Lecture Notes: Designing a Minibinder Against MutT

The target is 8-oxo-dGTP pyrophosphatase MutT, a NUDIX-family protein from Alphaproteobacteria.

Target sequence: MSSKDKKQDRAGGTDETRQQYAALCYRRPGKKTKDLEILLITSRDTGRWVTPKGWPMNNKAPHEVAEQEAYEEAGIKGKISENPLGNFSYLKRLDDGTSVPCKVDLFPLLVRKTKTKFPEAEERVRRWTSLEEAVDMVHEHELKSLLMNFADQMK

Starting binder, the first baseline: DDDDDDEDDAADRNGSDRQAMAVIRRLRRRLMKRHGGNLAVVRRRIRIFLRNAAATPAFRRILRRFQ

A model of the two together, with the target as the first chain:
């Protein structure tokens, strides 16, 4: 009797946590911590305020995926950190009614340019927020914690 | 008191409303496909979207008129 048969049942489902990479797009026009602003975008289907994020890509490092998603979903160009600030998890609902857990590594990105034309410009709305507003607007508690930790680091 | 500022805001509002409406039209199209044209489900999902996105004034204006 082989344990591979039990593994097959679980491997056939979507039990494993899926990986995504996100950009924490920020600016600080006044150079004070209280001047810190975070860019959020609407999710496509629910309108929740989220960071730009996406699935792994062939031949791209995690931070490069986050950088590309920031451009594609939010029209953002800037300097991304190679090291993540941390991660958060959320439950992604699929069209078939099932849910899969997703782990999201979050990479700070210092915004240099915002483009008016970008791939998802007609599907997303962008909003620059104070850090305090961003904490209130995002849904995941772990993401709220990451935002507050980021503010401490930017002192 | 700030008539010039109000008129500039109105021009920005037209662009923001056009963008918000484009987003809602694309959402409605996706939802109609996903839910087999079930108007009650589609309207409920659009209302949820509008409530979640209401930090943006353009979506708030659409939500106020949305039944």
């Amino acid at each position: 009797m082989s344990s591979k048969d039990k593994k097959q049942d679980r491997a056939g489902g979507t039990d494993e946590t899926r990986q995504q990479y996100a950009a924490l797009c920020y600016r600080r026009p006044g150079k004070k911590t209280k001047d810190l602003e975070i860019l959020l975008i609407t999710s496509r289907d629910t309108g929740r305020w989220v960071t730009p994020k996406g699935w792994p890509m062939n031949n791209k490092a995690p931070h490069e995926v986050a950088e590309q998603e920031a451009y594609e979903e939010a029209g953002i160009k800037g300097k991304i950190s190679e090291n993540p600030l941390g991660n958060f998890s959320y439950l992604k609902r699929l069209d078939d009614g099932t849910s899969v857990p997703c782990k999201v590594d979050l990479f700070p990105l210092l915004v240099r340019k915002t483009k008016t034309k970008f791939p998802e410009a007609e599907e997303r709305v962008r909003r620059w927020t104070s850090l305090e507003e961003a904490v209130d607007m995002v849904h995941e508690h772990e993401l709220k914690s990451l935002l507050m930790n980021f503010a401490d680091q930017m002192k | 008191d700030d008539d010039d500022d109000d008129e500039d805001d109105a021009a920005d509002r037209n662009g923001s409303d056009r963008q918000a409406m484009a987003v809602i039209r694309r959402l409605r199209r996706r939802l109609m496909k996903r839910h087999g044209g079930n108007l009650a489900v589609v309207r409920r999902r659009i209302r949820i979207f509008l409530r979640n996105a209401a930090a943006t004034p353009a979506f708030r204006r659409i939500l106020r008129r949305f039944q």

The structures of target and binder together are computer models, and every binding outcome below is a prediction drawn from them, not a measurement.

The first design changes the binder by A22V/F49R. A22, in helix 1, makes only marginal contact with the target's E122. F49, in helix 2, lies against the target's R44, D45, T46 and G47. What follows for binding, by prediction, is severe impairment, so the baseline stays. The model no longer settles on a credible way of docking. A likely reason is that R49 replaces an aromatic ring with a positive charge near the target's own R44.

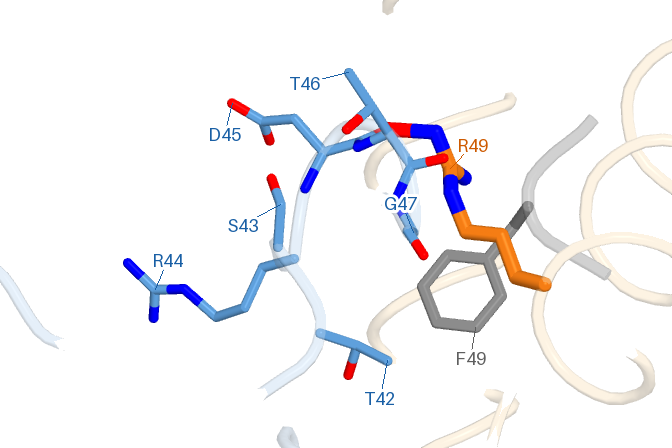
Binder change F49R, with the old side chain in gray, the new one in orange, and target residues including R44, D45, T46 and G47 in blue. Only one of the repeated predictions is pictured each time, with dashes for its possible hydrogen bonds; the text goes by what most predictions agree on, which may be fewer bonds.

The next design carries A22R/R29A, both in helix 1. A22 again starts with little more than a graze of E122, and R29 has no steady contact with the target. For this binder, the pair is predicted to help binding, and both changes are carried forward. R22 now rests on E122 and forms a salt bridge with it, while the binder's D2 gains one with the target's K115. Opposite charges meeting at E122 probably contribute, though R29A was not tested apart.

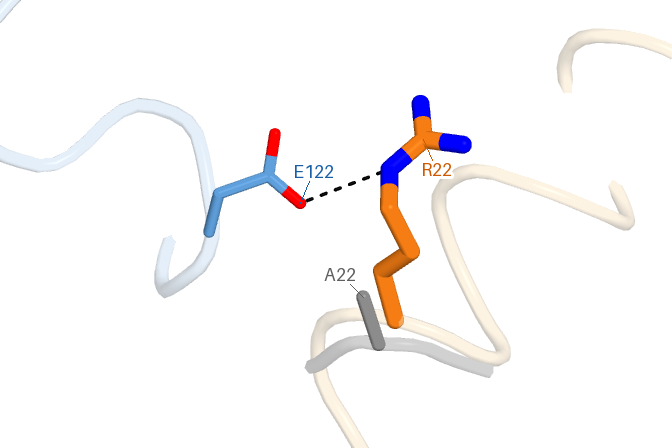
Binder change A22R beside the target's E122.

Next comes D1E/A53R. D1, in the N-terminal loop, only brushes the target's K113. A53, in helix 2, sits against G47, and the two share a backbone-to-backbone hydrogen bond. So here's the deal with this variant: it is predicted to bind the target far worse, and the baseline stands. No trustworthy docked arrangement remains. D1E keeps its charge, so the likelier problem is the long arginine where a tiny alanine sat close to the target.

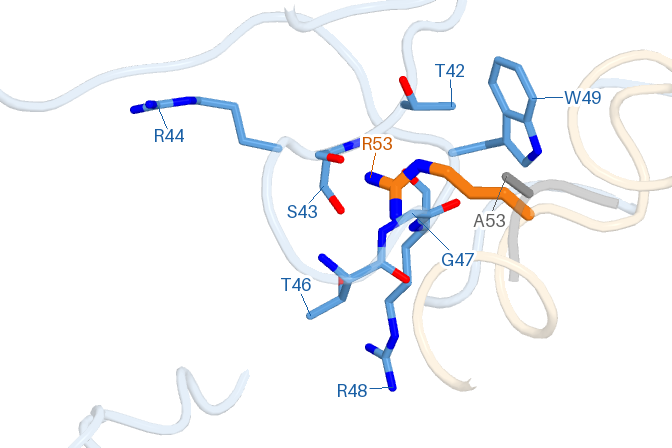
Binder change A53R, laid onto the earlier design's pose, near target residues including T42, G47, R48 and W49.

Now Q19H/T56S. The side chain of Q19, in helix 1, hydrogen-bonds to the target's backbone at A121 and R124. T56, in a loop, rests on the target's W49. These changes may render the binder more potent than the running best, by prediction, and both join the baseline. H19 keeps both hydrogen bonds and S56 still touches W49. The listed contacts therefore don't explain the gain, and nothing here says which change matters.

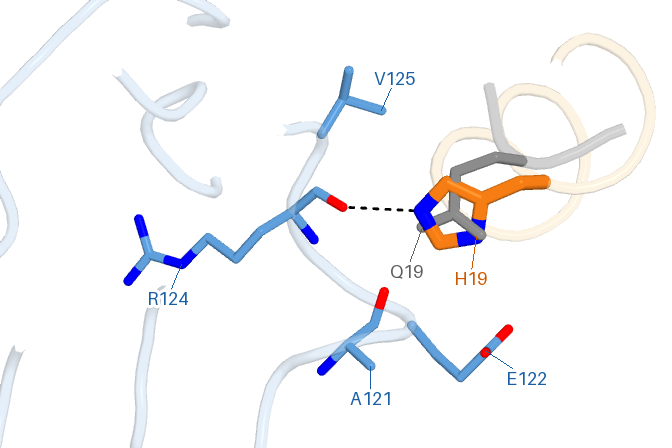
Binder change Q19H near target residues A121, E122, R124 and V125.

The binder is then changed by D4H/R22H. D4, in the N-terminal loop, lightly touches the target's T114, K115 and T116, while R22 holds its salt bridge with E122. What follows for binding is no net effect, according to the prediction, and the baseline is kept. H4 has no steady contact and H22 touches E122 without the salt bridge. The binder's R26 now forms a salt bridge with E122, which may make up for the loss.

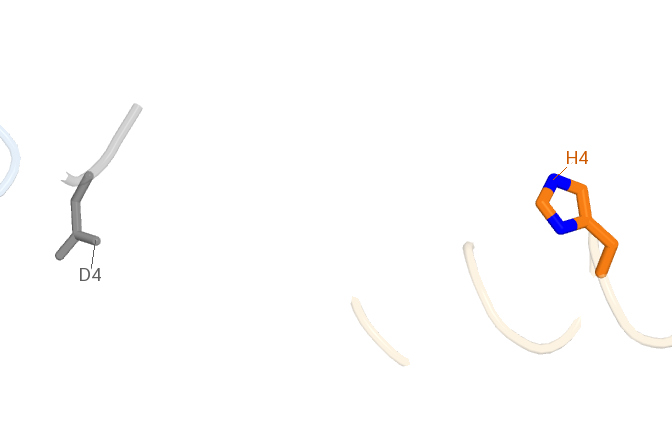
Binder change D4H, with the old binder laid onto the new pose and no target residue close enough to be drawn.

E7D/A53V follows. E7, in the N-terminal loop, has no steady contact; A53 has its close fit and backbone hydrogen bond at G47. For this binder, the pair is predicted to hinder binding badly, and the baseline remains. V53 actually touches more of the target, reaching T42, G47 and W49, but the hydrogen bond is gone, and A55 and S56 lose contacts with M137 and W49 respectively. The added bulk at 53 may push neighboring parts of the binder out of place.

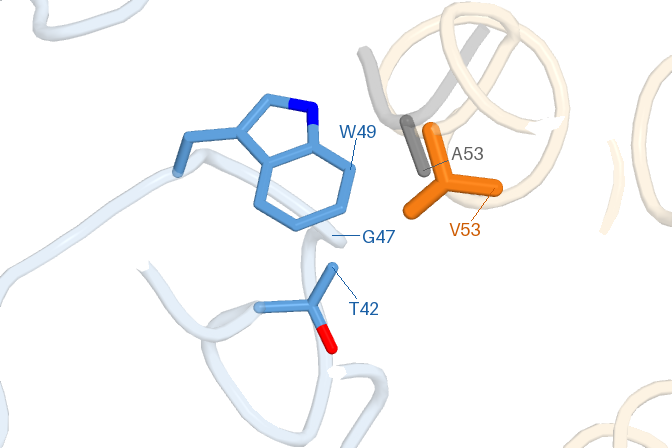
Binder change A53V near the target's T42, G47 and W49.

A55L/S56R alters two neighbors in the loop after helix 2. A55 touches the target's W49 and M137, and its backbone hydrogen-bonds to R127; S56 lies on W49. So here's the deal: this variant is predicted to bind far worse, and it is set aside. L55 keeps its side-chain contacts but loses the backbone hydrogen bond. R56 reaches V125 and hydrogen-bonds to the backbone of R126, and D3 gains a salt bridge with K115. One possible cost is the new positive charge close to the target's arginines, but the two changes can't be separated.

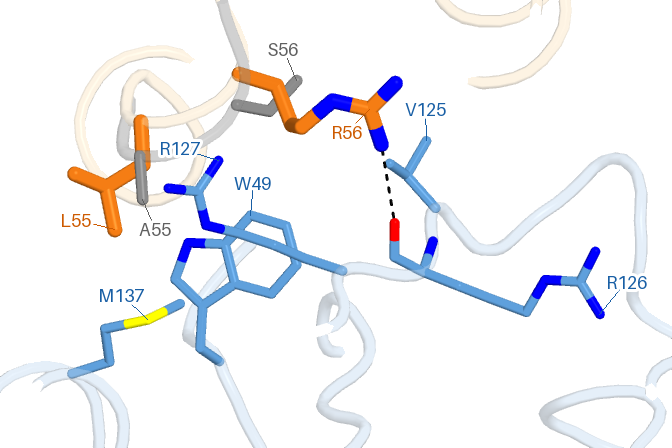
Binder changes A55L and S56R near the target's W49, V125, R126, R127 and M137.

V23R/A53Y changes both helices. V23, in helix 1, lies against the target's E123, and A53 sits tightly at G47. The pair may render the binder far less potent than the running best, by prediction, so the baseline holds. The model finds no convincing docked arrangement. An arginine near E123 looks sensible on charge alone, so the large tyrosine at the close-fitting position 53 is a plausible culprit, though not a proven one.

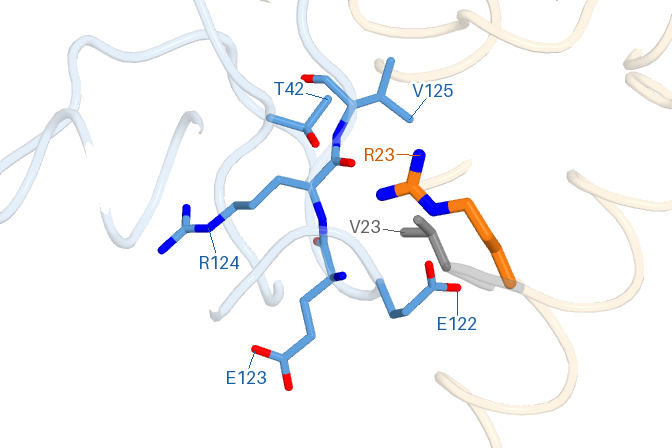
Binder change V23R, laid onto the earlier design's pose, near the target's T42, E122, E123, R124 and V125.

The binder is next changed by F49V/A55L. F49 covers R44, D45, T46 and G47; A55 meets W49 and M137 and holds its backbone hydrogen bond to R127. What follows for binding is strong impairment, as predicted, and the baseline survives. V49 reaches only T46 and G47. L55 keeps the hydrogen bond but loses W49, and contacts made by L27 and N52 disappear too. Valine is probably too small to cover what the phenyl ring covered.

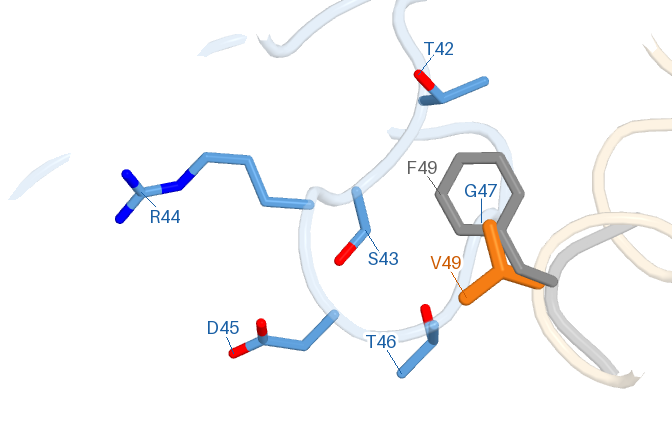
Binder change F49V near target residues including R44, D45, T46 and G47.

In F49Y/S56F, the phenylalanine over R44 to G47 becomes tyrosine, and the serine on W49 becomes phenylalanine. For this binder, the pair is predicted to be binding-neutral, and neither change is adopted. Y49 still covers D45, T46 and G47 and gains a hydrogen bond to T42, while F56 touches W49 and V125. H19 loses its hydrogen bond at A121. Keeping an aromatic ring at 49 may be what preserves the fit.

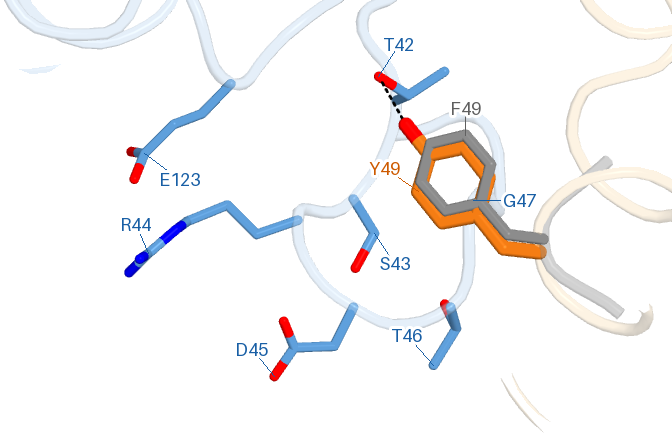
Binder change F49Y near target residues including T42, R44, D45, T46 and G47.

F49T/F59Q replaces two phenylalanines: F49, over R44 to G47, and F59, which rests on the target's V125 from helix 3. So here's the deal with this one: it is predicted to bind the target far worse, and the baseline is unchanged. No dependable pose is left for either residue to contribute to. Both changes swap a greasy ring for a smaller or more polar group, which probably weakens the hydrophobic contact.

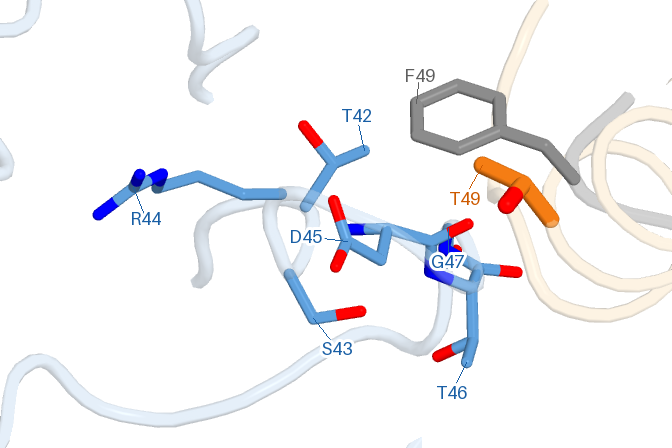
Binder change F49T, laid onto the earlier design's pose, near target residues including R44, D45, T46 and G47.

D6E/V23L is a gentler pair. D6, in the N-terminal loop, skims T114 and T116, and V23 lies on E123. The pair may leave the binder equally potent, by prediction, and the baseline is retained. L23 touches E123 and R124, E6 lightly meets R126, and R22 and L27 lose their packing on E122 and D45. Leucine is only a little larger than valine and just as hydrophobic, which may be why it is tolerated.

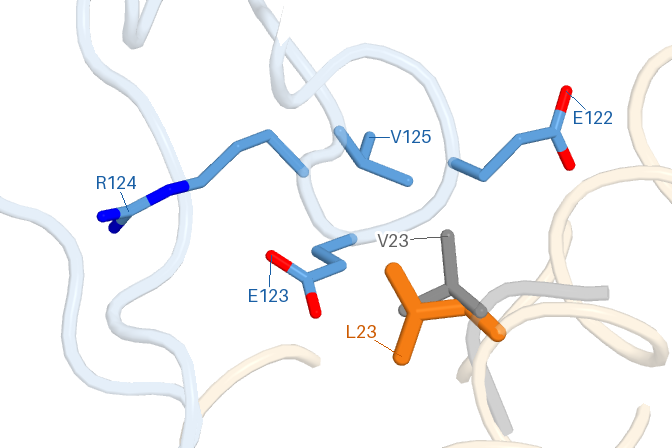
Binder change V23L near the target's E122, E123, R124 and V125.

The binder is now changed by F49R/A55Y. F49 has its usual place over R44 to G47, and A55 touches W49 and M137 while its backbone bonds to R127. What follows for binding is a large predicted impairment, and the baseline stays. The modelled complex loses any reliable docking. R49 again brings positive charge toward R44 and removes the ring, a likely source of trouble, though A55Y can't be cleared.

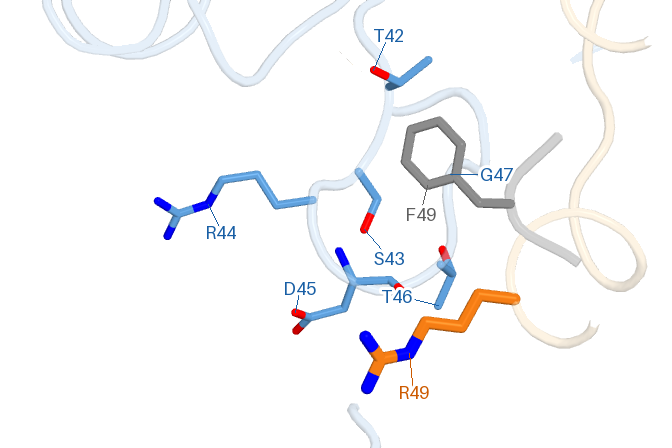
Binder change F49R, in the design that also carries A55Y, near target residues including R44, D45, T46 and G47.

D2Y/A55W comes next. D2, in the N-terminal loop, rests on K113 and forms salt bridges with K113 and K115; A55 has its contacts with W49, M137 and R127. For this binder, the pair is predicted to be binding-neutral, so it isn't carried forward. Y2 has no steady contact. W55 keeps the backbone hydrogen bond and spreads over W49, E133, D136 and M137, so its broad aromatic surface may offset the lost salt bridges.

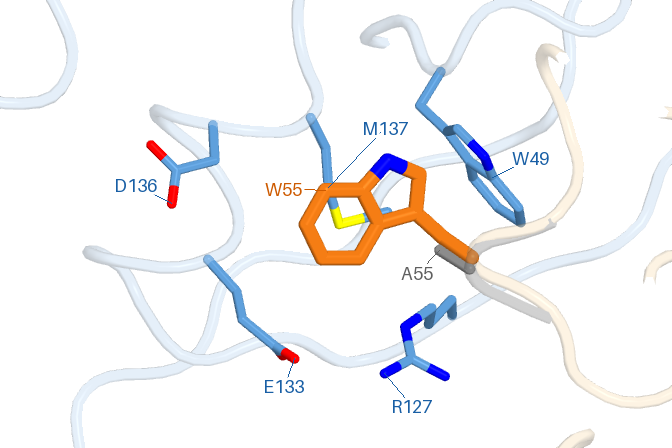
Binder change A55W near the target's W49, R127, E133, D136 and M137.

D5Q/R34G pairs a loop residue that barely meets T114 with R34, in helix 1, which forms a salt bridge with the target's D45. So here's the deal: this variant is predicted to bind about the same, and the baseline is kept. Neither new residue has a steady contact, and L27 also loses D45. The binder's R30 also pairs with D45, so R34 may be partly redundant.

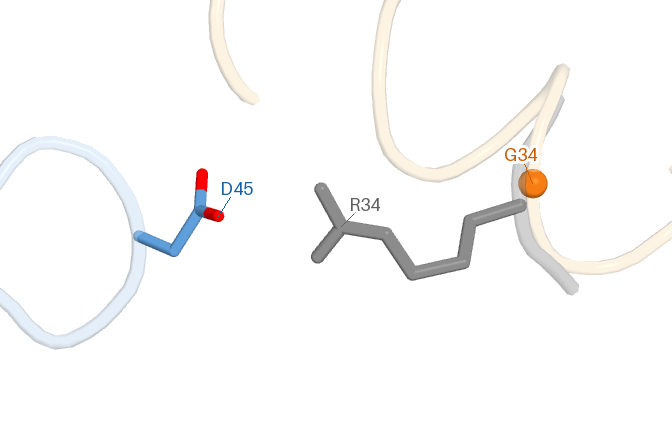
Binder change R34G near the target's D45.

With D1S/V23F, D1 starts with only a faint contact at K115, while V23 lies on E123. The pair may render the binder far less potent than the running best, by prediction, and it is dropped. F23 still touches E123, but L27 loses D45 and R30 loses its salt bridge with E123. The bulkier phenylalanine may disturb these neighbors in helix 1.

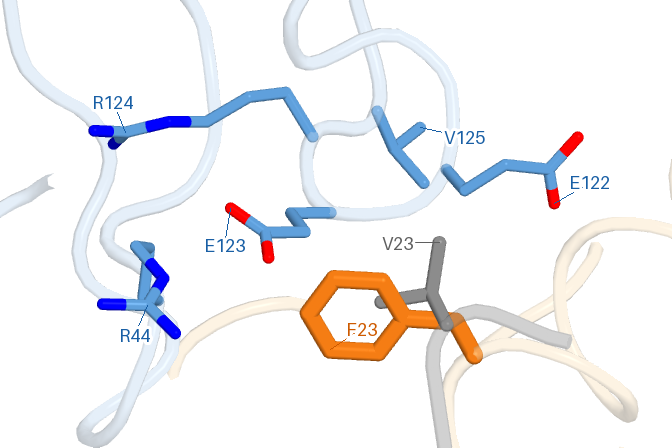
Binder change V23F near the target's R44, E122, E123, R124 and V125.

The binder is changed by E7A/R34I. E7 has no steady contact, and R34 has its salt bridge with D45. What follows for binding is, by prediction, no net effect, and the baseline stands. A7 grazes T114, T116 and R126, I34 touches nothing steadily, and L27 again loses D45. As with R34G, the charge on R30 may be enough for D45.

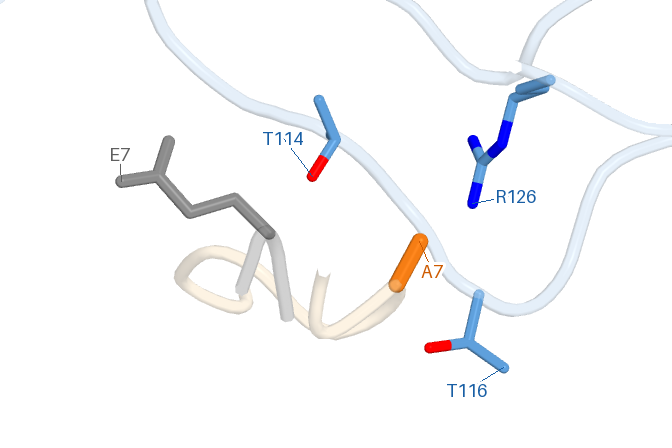
Binder change E7A, with the old binder laid onto the new pose, near the target's T114, T116 and R126.

D2N/D4F changes two residues of the N-terminal loop: D2, with its salt bridges to K113 and K115, and D4, which lightly meets T114, K115 and T116. For this binder, the pair is predicted to be binding-neutral, and the baseline is kept. N2 has no steady contact and F4 only grazes R127. The many other acidic residues in this loop may soften the loss of one or two charges.

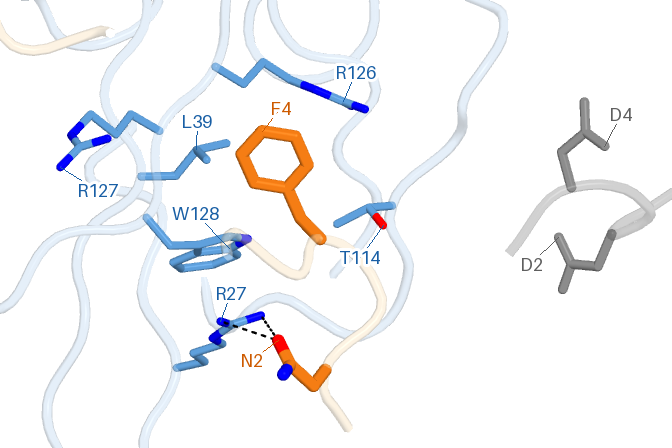
Binder changes D2N and D4F, with the old binder laid onto the new pose, near target residues including T114, R126, R127 and W128.

I48T/F49L alters two neighbors in helix 2. I48 barely reaches T46, and F49 covers R44 to G47. So here's the deal: this variant is predicted to bind far worse, and the baseline remains. The whole pose shifts. L49 moves to T42, R48 and W49, V23 and R26 pick up new contacts, and R22, L27 and R30 lose theirs with E122, D45 and E123. Leucine is hydrophobic but has no ring, which may be why it fails to hold the original placement.

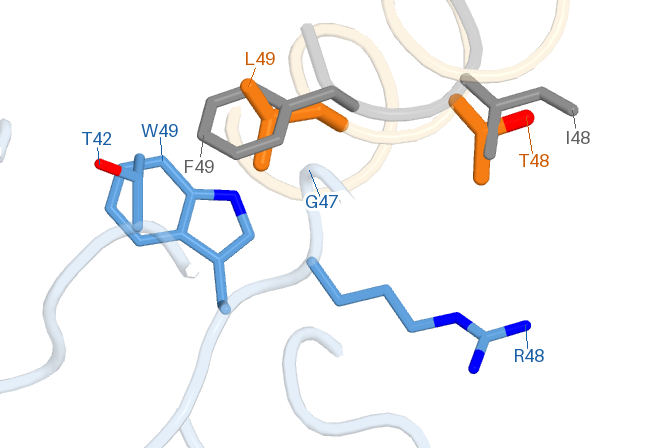
Binder changes I48T and F49L, with the old binder laid onto the new pose, near the target's T42, G47, R48 and W49.

The best design overall is the baseline carrying A22R, R29A, Q19H and T56S, predicted to bind far better than the starting binder.

Final binder: DDDDDDEDDAADRNGSDRHAMRVIRRLRARLMKRHGGNLAVVRRRIRIFLRNAAASPAFRRILRRFQ

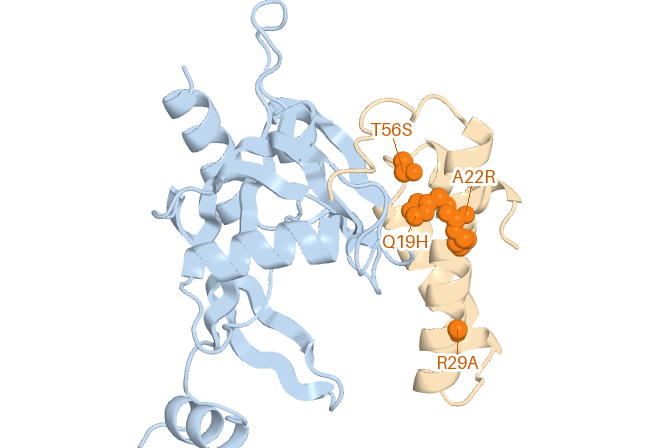
The whole final complex, with the target in pale blue, the binder in pale orange, and the side chains that differ from the start as orange spheres.

What does this target want from a binder? At position 49, facing the target's R44 to G47, the predictions favor an aromatic ring: phenylalanine is best supported and tyrosine is tolerated, while arginine, valine, threonine and leucine all accompany large predicted losses. At 53, against G47, they favor alanine; valine, arginine and tyrosine all coincide with large losses, so bulk there is best avoided. At 23, near E123, valine or leucine suits, while phenylalanine and arginine appear only in designs that fare far worse. Each of these changes came with a partner, so the patterns are suggestive, not proof.

Positive charge in helix 1 suits the acidic patch of D45, E122 and E123. R22 arrived with a predicted gain, yet histidine there was tolerated when R26 took over the salt bridge. R30 is untested but well placed, and R34 seems dispensable. At 19, histidine or glutamine can hydrogen-bond to the target's backbone, with histidine part of a favorable pair.

Around W49, position 55 accepts alanine or tryptophan, while leucine and tyrosine appear only in poor combinations. Position 56 accepts serine or phenylalanine, and arginine is a risk. F59, on V125, is worth keeping, though its one replacement was tested alongside a harmful kind of change at 49. The acidic N-terminal loop can meet K113 and K115, but its individual charges look replaceable. The predictions favor protecting the close fit of helix 2 first, then tuning charge along helix 1.